Substitutions in a nanobody against an ABM domain-containing protein

An arginine stood out on the helical side of this site, close to an aspartate and with a glycine-rich loop further along the chain. It belonged to the target, an ABM domain-containing protein from Pseudomonadota.

Target sequence: MTAMNVVHMRVKPGKEDDYVRLHQEMDIRSMPGGRNFWLIRSGERSFVVVGEWDSLEAMANARPAMVANLDKLRPLLEDLGGGRGLTEPWSGEVSLHVKP

Starting nanobody (VHH): QVQLQESGGGLVQPGGSLRLSCAASGSIFLIYEMGWYRQPPGKQREWVATISVNGGTYYADSVKGRFAISRDNAKNTVYLQMNDLKPEDTAVYYCNAKTFRGQSWGQGTQVTVSS

Here is the predicted structure of the unmutated complex.
Amino acid sequence: MTAMNVVHMRVKPGKEDDYVRLHQEMDIRSMPGGRNFWLIRSGERSFVVVGEWDSLEAMANARPAMVANLDKLRPLLEDLGGGRGLTEPWSGEVSLHVKP
Amino acid sequence: QVQLQESGGGLVQPGGSLRLSCAASGSIFLIYEMGWYRQPPGKQREWVATISVNGGTYYADSVKGRFAISRDNAKNTVYLQMNDLKPEDTAVYYCNAKTFRGQSWGQGTQVTVSS
Repeated sequence: MTAMNVVHMRVKPGKEDDYVRLHQEMDIRSMPGGRNFWLIRSGERSFVVVGEWDSLEAMANARPAMVANLDKLRPLLEDLGGGRGLTEPWSGEVSLHVKP
Repeated sequence: QVQLQESGGGLVQPGGSLRLSCAASGSIFLIYEMGWYRQPPGKQREWVATISVNGGTYYADSVKGRFAISRDNAKNTVYLQMNDLKPEDTAVYYCNAKTFRGQSWGQGTQVTVSS
């Protein structure tokens, strides 16, 4: 069953282009069971990463690669505030997909 | 699910040290980072330190150079060594684990820095 992960991050002032460039340099196609990946810019320094996976198992198996990529990004991140730290994650199986 | 159990809080004088422990159990293979947060009296919870599952460490500015986060992989336990404690470090300290399915919190351990 299709699974997705979503991670909210806020980037330090002046590091936005570096953050996007690091994502462009990542070889996300080498992650087995990964389908699509999006980087959403939701504000000047606010970004949301969305990954689409074949299953929850495929997403879990990609953990070492995803953590290695996140470790490259962490120096560019600032605290989200409100007790959220550097990253705020959500994930799960897709319960409903409405196609046009 | 991941379950987290903190220990090591207590009363300490200014300039003293404490070491907090957080043992993780359950679906620990999903964890990509663990961390410590604290809630001072009358304030919102704030981030203190993070350790990546691969060993990278990150700190809030207010604790850099005084606190050290570490991990014992054999015990699935994360530690927070707190040195040169100040009254403003008084808080309930919470362990947090972030996974690809969300996050889990411990119950908290009280740290009080007072004369």

All structures were computed, and each effect came from comparing predicted interfaces, with nothing measured. Residue numbers run sequentially along each chain and follow no antibody scheme.

In the starting model, that arginine, Arg74, formed a salt bridge with binder Glu33. The binder's CDR1 and CDR2 loops lay along the target's helical stretch from Arg63 to Arg74, while CDR3 reached the strand residues Pro89 and Ser91. Binder framework residues Tyr37, Arg45 and Trp47 met the target loop from Asp79 to Leu86.

With binder Asn54 to Met, in CDR2, the predicted affinity fell. Asparagine had rested against target Val67. Methionine kept that contact and reached target Pro64, while binder Val53 came against target Arg63. The extra packing brought no benefit, perhaps because this position suited a polar side chain. The starting design remained the best so far.

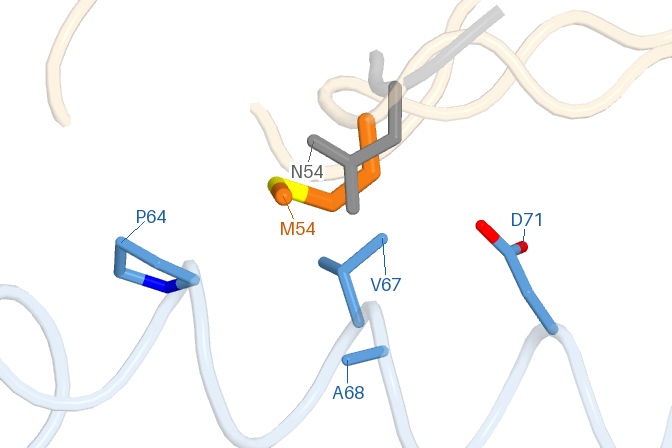
Binder Asn54 to Met beside target Pro64, Val67, Ala68 and Asp71, with the old side chain gray, the new one orange and target residues blue. Here and below, any dashes link polar atoms that lie close in one sampled model; the text follows the consensus of the predictions, so the two can differ.

In the Tyr32 to Leu variant, the binder's modelled hold on the target was weaker. This CDR1 tyrosine had lain against target Leu70 and Pro89, whereas leucine met Arg63 and Val67. Binder Phe100 also picked up target Met59 and Ala60. The longer aromatic side chain probably reached a hydrophobic patch that leucine could not, and tyrosine was kept.

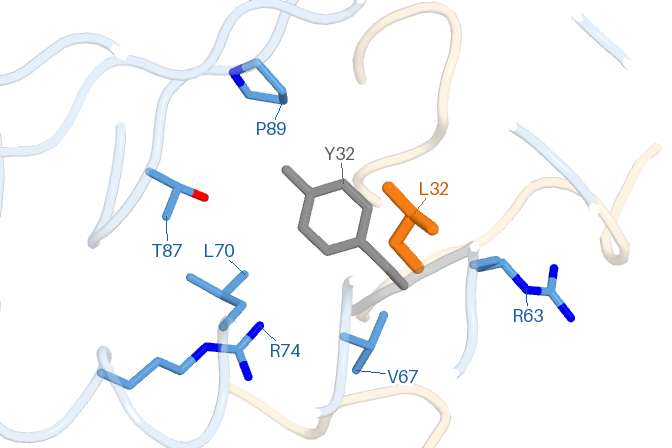
Binder Tyr32 to Leu among target Arg63, Val67, Leu70 and Pro89.

There was reason to expect that the binder substitutions Asn54 to Gln and Lys98 to Arg together made binding stronger. Glutamine, longer by one methylene, stayed against target Val67 and added a hydrogen bond to the Pro64 backbone. In CDR3, arginine preserved lysine's hydrogen bonds to the backbones of target Arg84 and Thr87 and its contact with Pro89, and it also bonded to the Thr87 side chain. Nearby packing shifted, with binder Tyr32 exchanging target Pro89 for Val67. Either new hydrogen bond could have helped, but this design did not separate them. Both substitutions were carried forward.

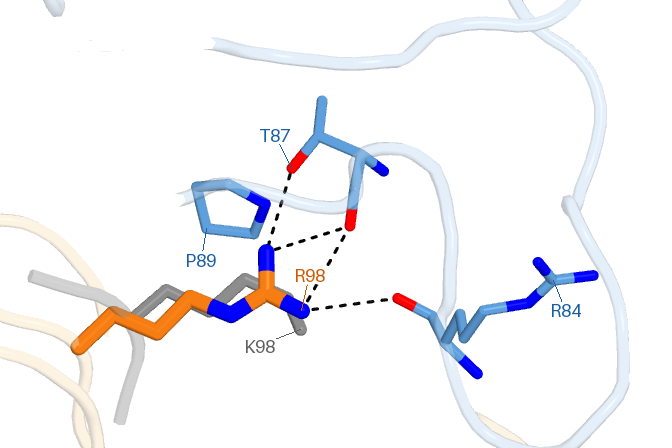
Binder Lys98 to Arg beside target Arg84, Thr87 and Pro89.

The takeaway for binder Phe100 to Asn was that predicted binding deteriorated sharply. In the best design so far, this CDR3 ring lay on target Met59 and Ala60, and its backbone bonded to Ser91. The variant could not be placed reliably on the target. A small polar amide was presumably a poor replacement for a ring covering nonpolar surface, so Phe100 stayed.

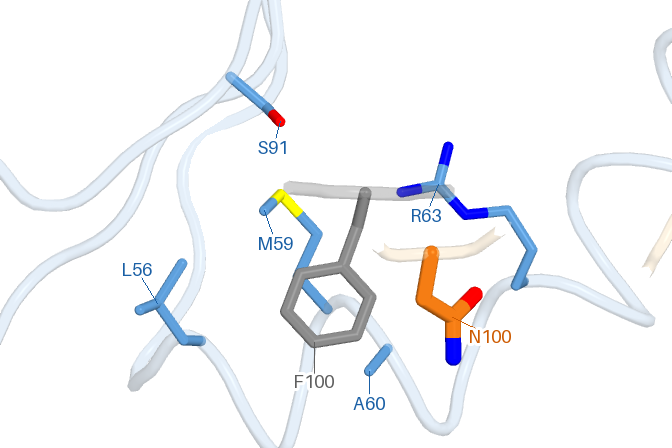
Binder Phe100 to Asn with target Met59, Ala60, Arg63 and Ser91.

Leu30 to Tyr in CDR1, combined with Val53 to Arg in CDR2, rendered the binder much less potent in the prediction. The Leu30 backbone had bonded to target Arg63, and Val53 had touched target Val67. No dependable binding arrangement emerged for the pair. Added bulk, or a positive charge near target Arg63, may have interfered, but neither substitution could be blamed alone. Both were dropped.

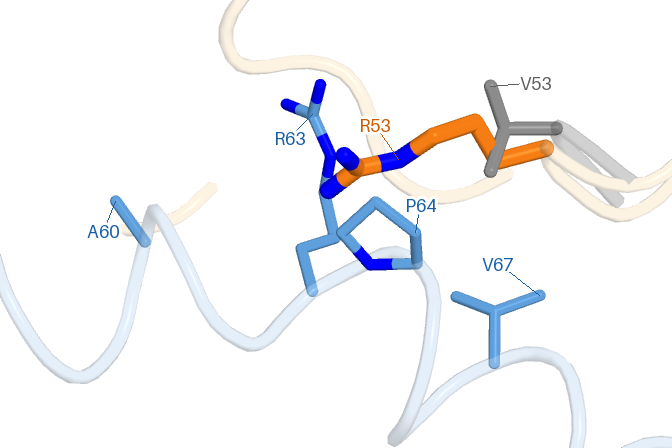
Binder Val53 to Arg, laid onto the earlier design's pose, with target Ala60, Arg63, Pro64 and Val67.

When binder Gln54 to Ile was introduced, the model showed much looser binding. Glutamine had bonded to the target Pro64 backbone while resting on Val67, and with isoleucine the binder's position became uncertain. Isoleucine branches near the backbone and has no side-chain hydrogen bond donor. Together with the methionine result, this suggested that hydrophobic residues fitted poorly here. Gln54 was retained.

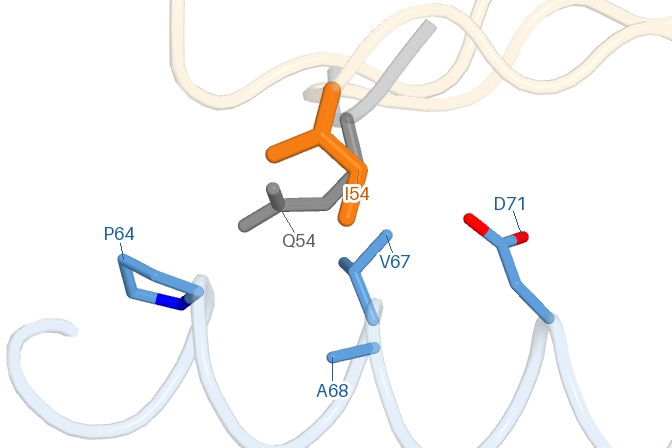
Binder Gln54 to Ile, superimposed on the earlier design's pose, with target Pro64, Val67, Ala68 and Asp71.

With binder Leu30 to Gly and Arg98 to Lys, the computed affinity fell steeply. Position 30 lost its backbone hydrogen bond to target Arg63 and only grazed that residue. Lysine still bonded to the backbones of target Arg84 and Thr87, but no longer to the Thr87 side chain. Binder Tyr58 also lost a hydrogen bond to target Asp71, and added framework contacts did not compensate. A more flexible CDR1 and the missing guanidinium group could both have contributed. Neither change was kept.

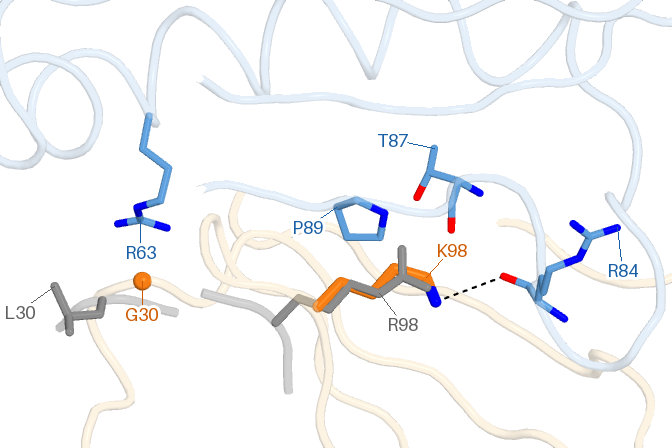
Binder Arg98 to Lys and Leu30 to Gly with target Arg63, Arg84, Thr87 and Pro89.

In the Tyr58 to Phe variant, the binder's predicted hold on the target was much stronger. This CDR2 tyrosine had lain against target Asp71 and Arg74 and hydrogen-bonded to Asp71. Phenylalanine gave up the bond, kept the packing and extended it to target Pro75. Since only the hydroxyl was removed, that group may have cost more to strip of water than its bond returned, or held the ring in a less favorable position. This became the best design so far.

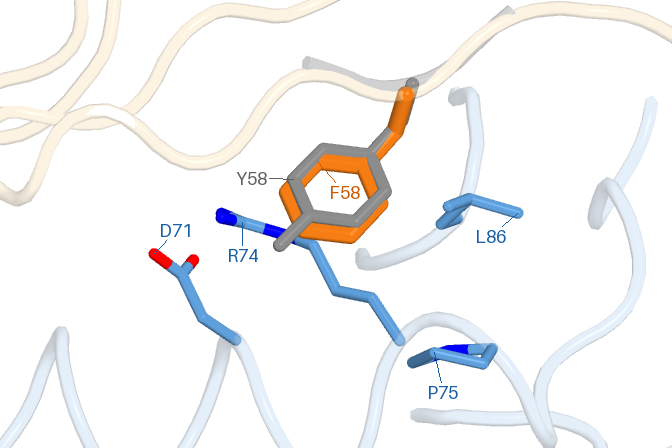
Binder Tyr58 to Phe beside target Asp71, Arg74, Pro75 and Leu86.

Binder Val53 to Pro was expected to make binding much weaker. Valine had contacted target Arg63 and Val67, whereas proline only brushed Val67, although binder Trp47 gained contact with target Asp79. Proline restricts the backbone and removes its amide hydrogen, so it may have distorted the CDR2 turn. It was not adopted.

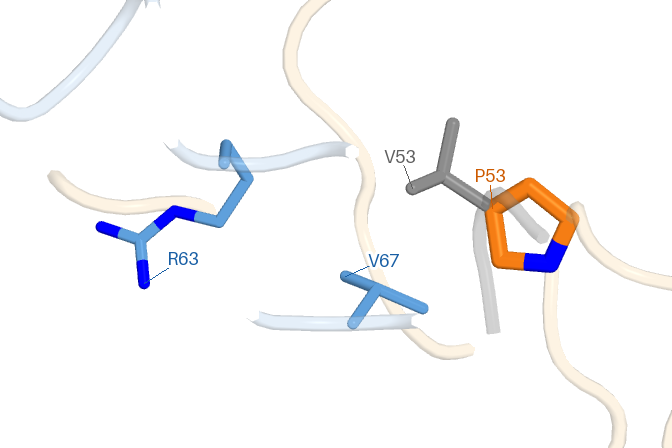
Binder Val53 to Pro beside target Arg63 and Val67.

For binder Val53 to Ser, the takeaway was that modelled binding improved. Serine also left target Arg63 and scarcely reached Val67, so lost packing alone was unlikely to explain the proline result. The framework engaged the target loop more fully: binder Tyr37 met Gly85, binder Gln44 met Gly82, and the binder Trp47 backbone bonded to Asp79. Meanwhile, binder Phe29 and Gln54 lost their hydrogen bonds to target Arg63 and Pro64, respectively, and binder Arg98 moved off target Pro89. A small polar residue may have let the binder settle toward the loop, though the local contacts did not explain the gain. Ser53 was carried forward.

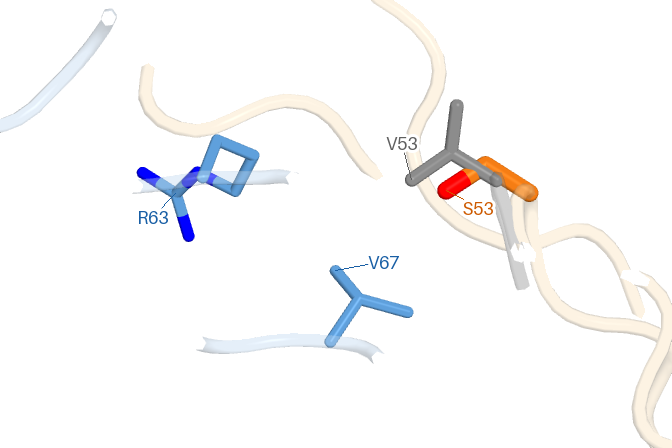
Binder Val53 to Ser beside target Arg63 and Val67.

Introducing binder Gln54 to Arg and Phe58 to Tyr gave looser predicted binding. Arginine kept glutamine's contacts with target Val67 and Ala68 but lost Pro64. Tyrosine bonded to the side chain and backbone of target Asp71, and its ring traded Pro75 for Leu86. Binder Tyr37 and Arg45 lost some packing against the target loop. The result fitted a cost for the hydroxyl but did not isolate it, and the pair was set aside.

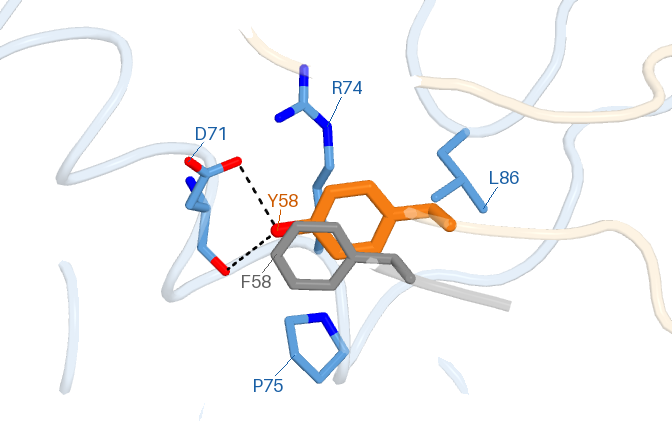
Binder Phe58 to Tyr with target Asp71, Arg74, Pro75 and Leu86.

Ser52 to Thr together with Phe58 to Tyr left the binder far less potent at binding, as computed. Ser52, in CDR2, had hydrogen-bonded to target Asp71, which the Phe58 ring also touched. The prediction gave no trustworthy placement for this variant. Threonine's extra methyl and tyrosine's hydroxyl might have crowded the aspartate, but threonine's own effect remained unknown. The best design so far was unchanged.

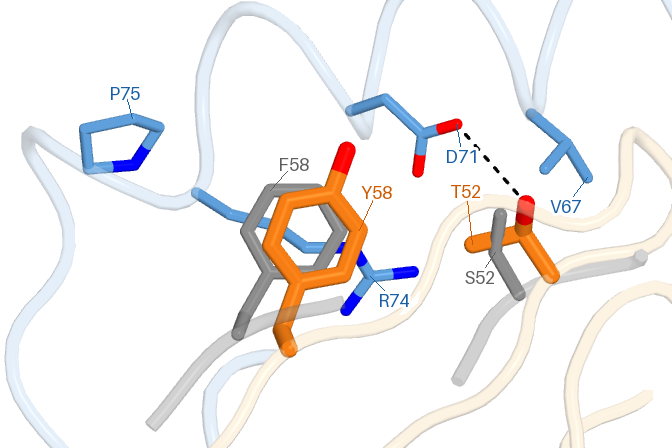
Binder Phe58 to Tyr and Ser52 to Thr with target Val67, Asp71, Arg74 and Pro75.

With binder Phe58 to Tyr alone, the predicted affinity dropped greatly. Tyrosine bonded to the target Asp71 backbone and stayed against Asp71 and Arg74, but lost Pro75. Binder Tyr37, Gln44 and Arg45 also lost packing on the target's loop glycines. This tied the penalty to the hydroxyl, and Phe58 stayed. The milder loss when Arg54 accompanied this substitution hinted that arginine was tolerated at that binder position.

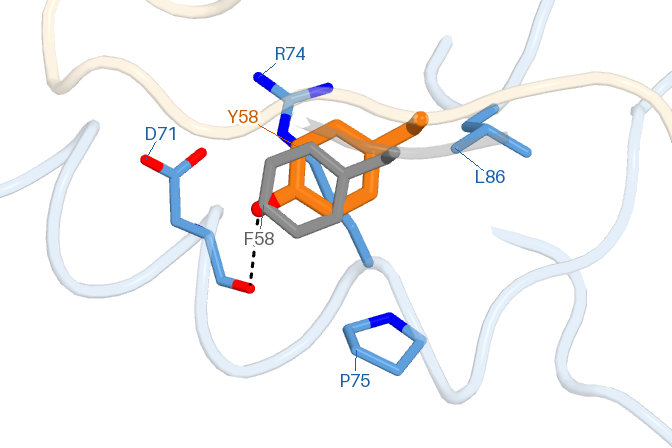
Binder Phe58 to Tyr among target Asp71, Arg74, Pro75 and Leu86.

In the Glu33 to Leu variant, the binder's computed hold was far weaker. This CDR1 glutamate had formed the salt bridge with target Arg74, and without it the model found no convincing complex. Leucine is of similar size but uncharged, so it probably left the arginine without a countercharge at the interface. Glu33 was retained.

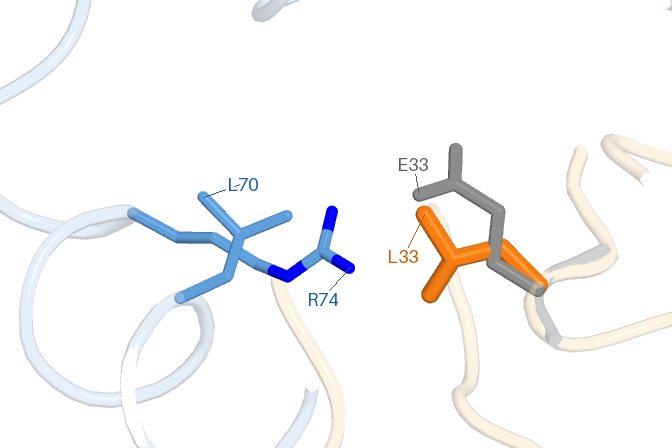
Binder Glu33 to Leu, laid onto the earlier design's pose, with target Leu70 and Arg74.

There was reason to expect that binder Arg98 to Ser made binding much weaker. Arginine had bonded to the backbones of target Arg84 and Thr87 and to the Thr87 side chain, while serine made no consistent contact with the target. It was most likely too short to span the gap, and arginine was kept.

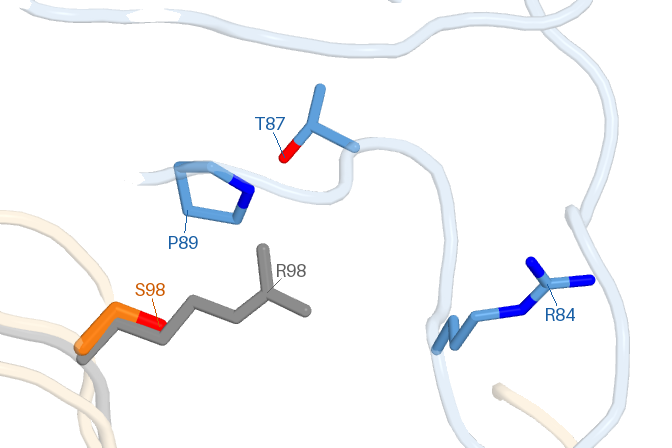
Binder Arg98 to Ser beside target Arg84, Thr87 and Pro89.

The takeaway for binder Phe58 to Tyr with Arg98 to Lys was a large deterioration in predicted binding. Tyrosine again bonded to target Asp71, this time keeping Pro75. Lysine held the target Arg84 backbone and touched Pro89, but lost the bonds to Thr87. Binder Gln54 also drew away from target Pro64 and Ala68. Tyrosine alone had already caused a large loss, so lysine's share was unclear. Neither was adopted.

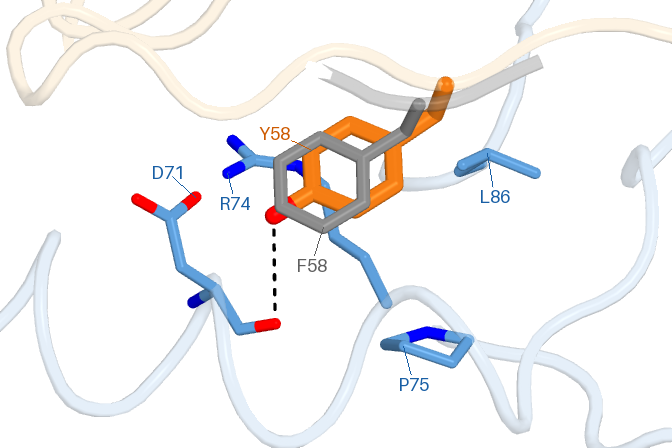
Binder Phe58 to Tyr near target Asp71, Arg74, Pro75 and Leu86.

When binder Ser52 to Arg and Phe58 to Trp were introduced, modelled binding became far looser. Serine had bonded to target Asp71, and phenylalanine had fitted against Asp71, Arg74 and Pro75. The variant had no reliable bound position. Two larger side chains plausibly overfilled this region, even though arginine could in principle pair with aspartate. Their separate effects were unresolved, and both were discarded.

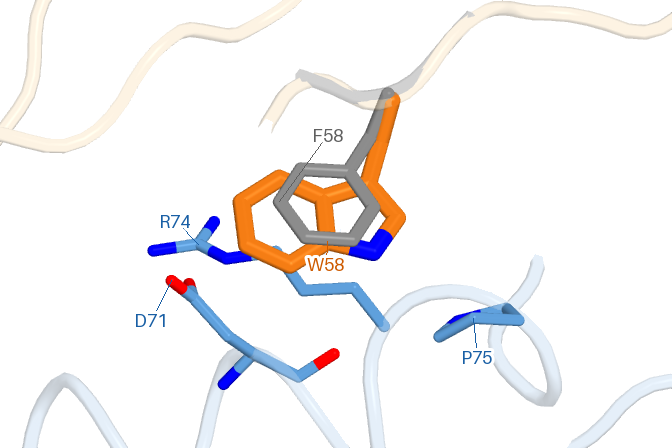
Binder Phe58 to Trp, superimposed on the earlier design's pose, with target Asp71, Arg74 and Pro75.

The best design overall carried Val53 to Ser, Asn54 to Gln, Tyr58 to Phe and Lys98 to Arg. It was predicted to bind far better than the starting nanobody, and its interface was modelled with confidence.

Final sequence: QVQLQESGGGLVQPGGSLRLSCAASGSIFLIYEMGWYRQPPGKQREWVATISSQGGTFYADSVKGRFAISRDNAKNTVYLQMNDLKPEDTAVYYCNARTFRGQSWGQGTQVTVSS

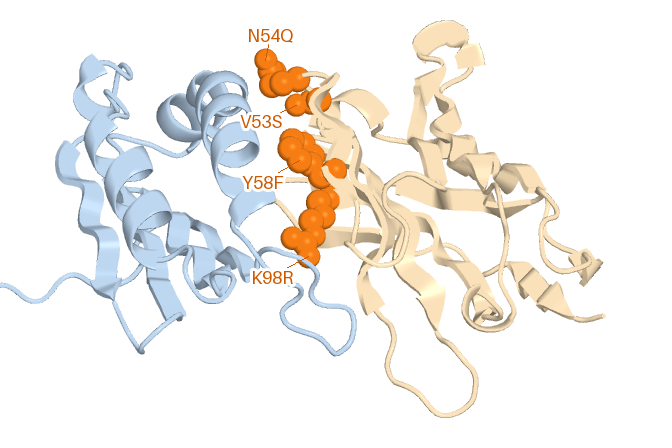
The whole final complex, with the target pale blue, the binder pale orange and the side chains that differ from the start as orange spheres.

Against the target's helical stretch, the predictions favored an acidic residue at binder position 33 to pair with target Arg74, and phenylalanine at 58 to lie on target Asp71, Arg74 and Pro75. They favored aromatic side chains at binder positions 32 and 100, a small serine at 53 and a polar residue such as glutamine at 54. Binder Ser52 supplied a hydrogen bond to target Asp71, although it was never varied alone. Against the target loop, the preferred designs used a long hydrogen bond donor, arginine, at binder position 98 to reach target Arg84 and Thr87. Binder Tyr37, Gln44, Arg45 and Trp47 also covered that loop but went untested, as did binder Lys64, which sat near the like charge of target Lys12.

In the binder, the predictions argued against a hydroxyl on the ring at 58, proline at 53, hydrophobic residues at 54, a short side chain at 98, and loss of the charge at 33 or the rings at 32 and 100. Enlarging 52 and 58 together was also disfavored. An added hydrogen bond or contact was not enough by itself to improve predicted binding, and two of the gains came from making a side chain smaller.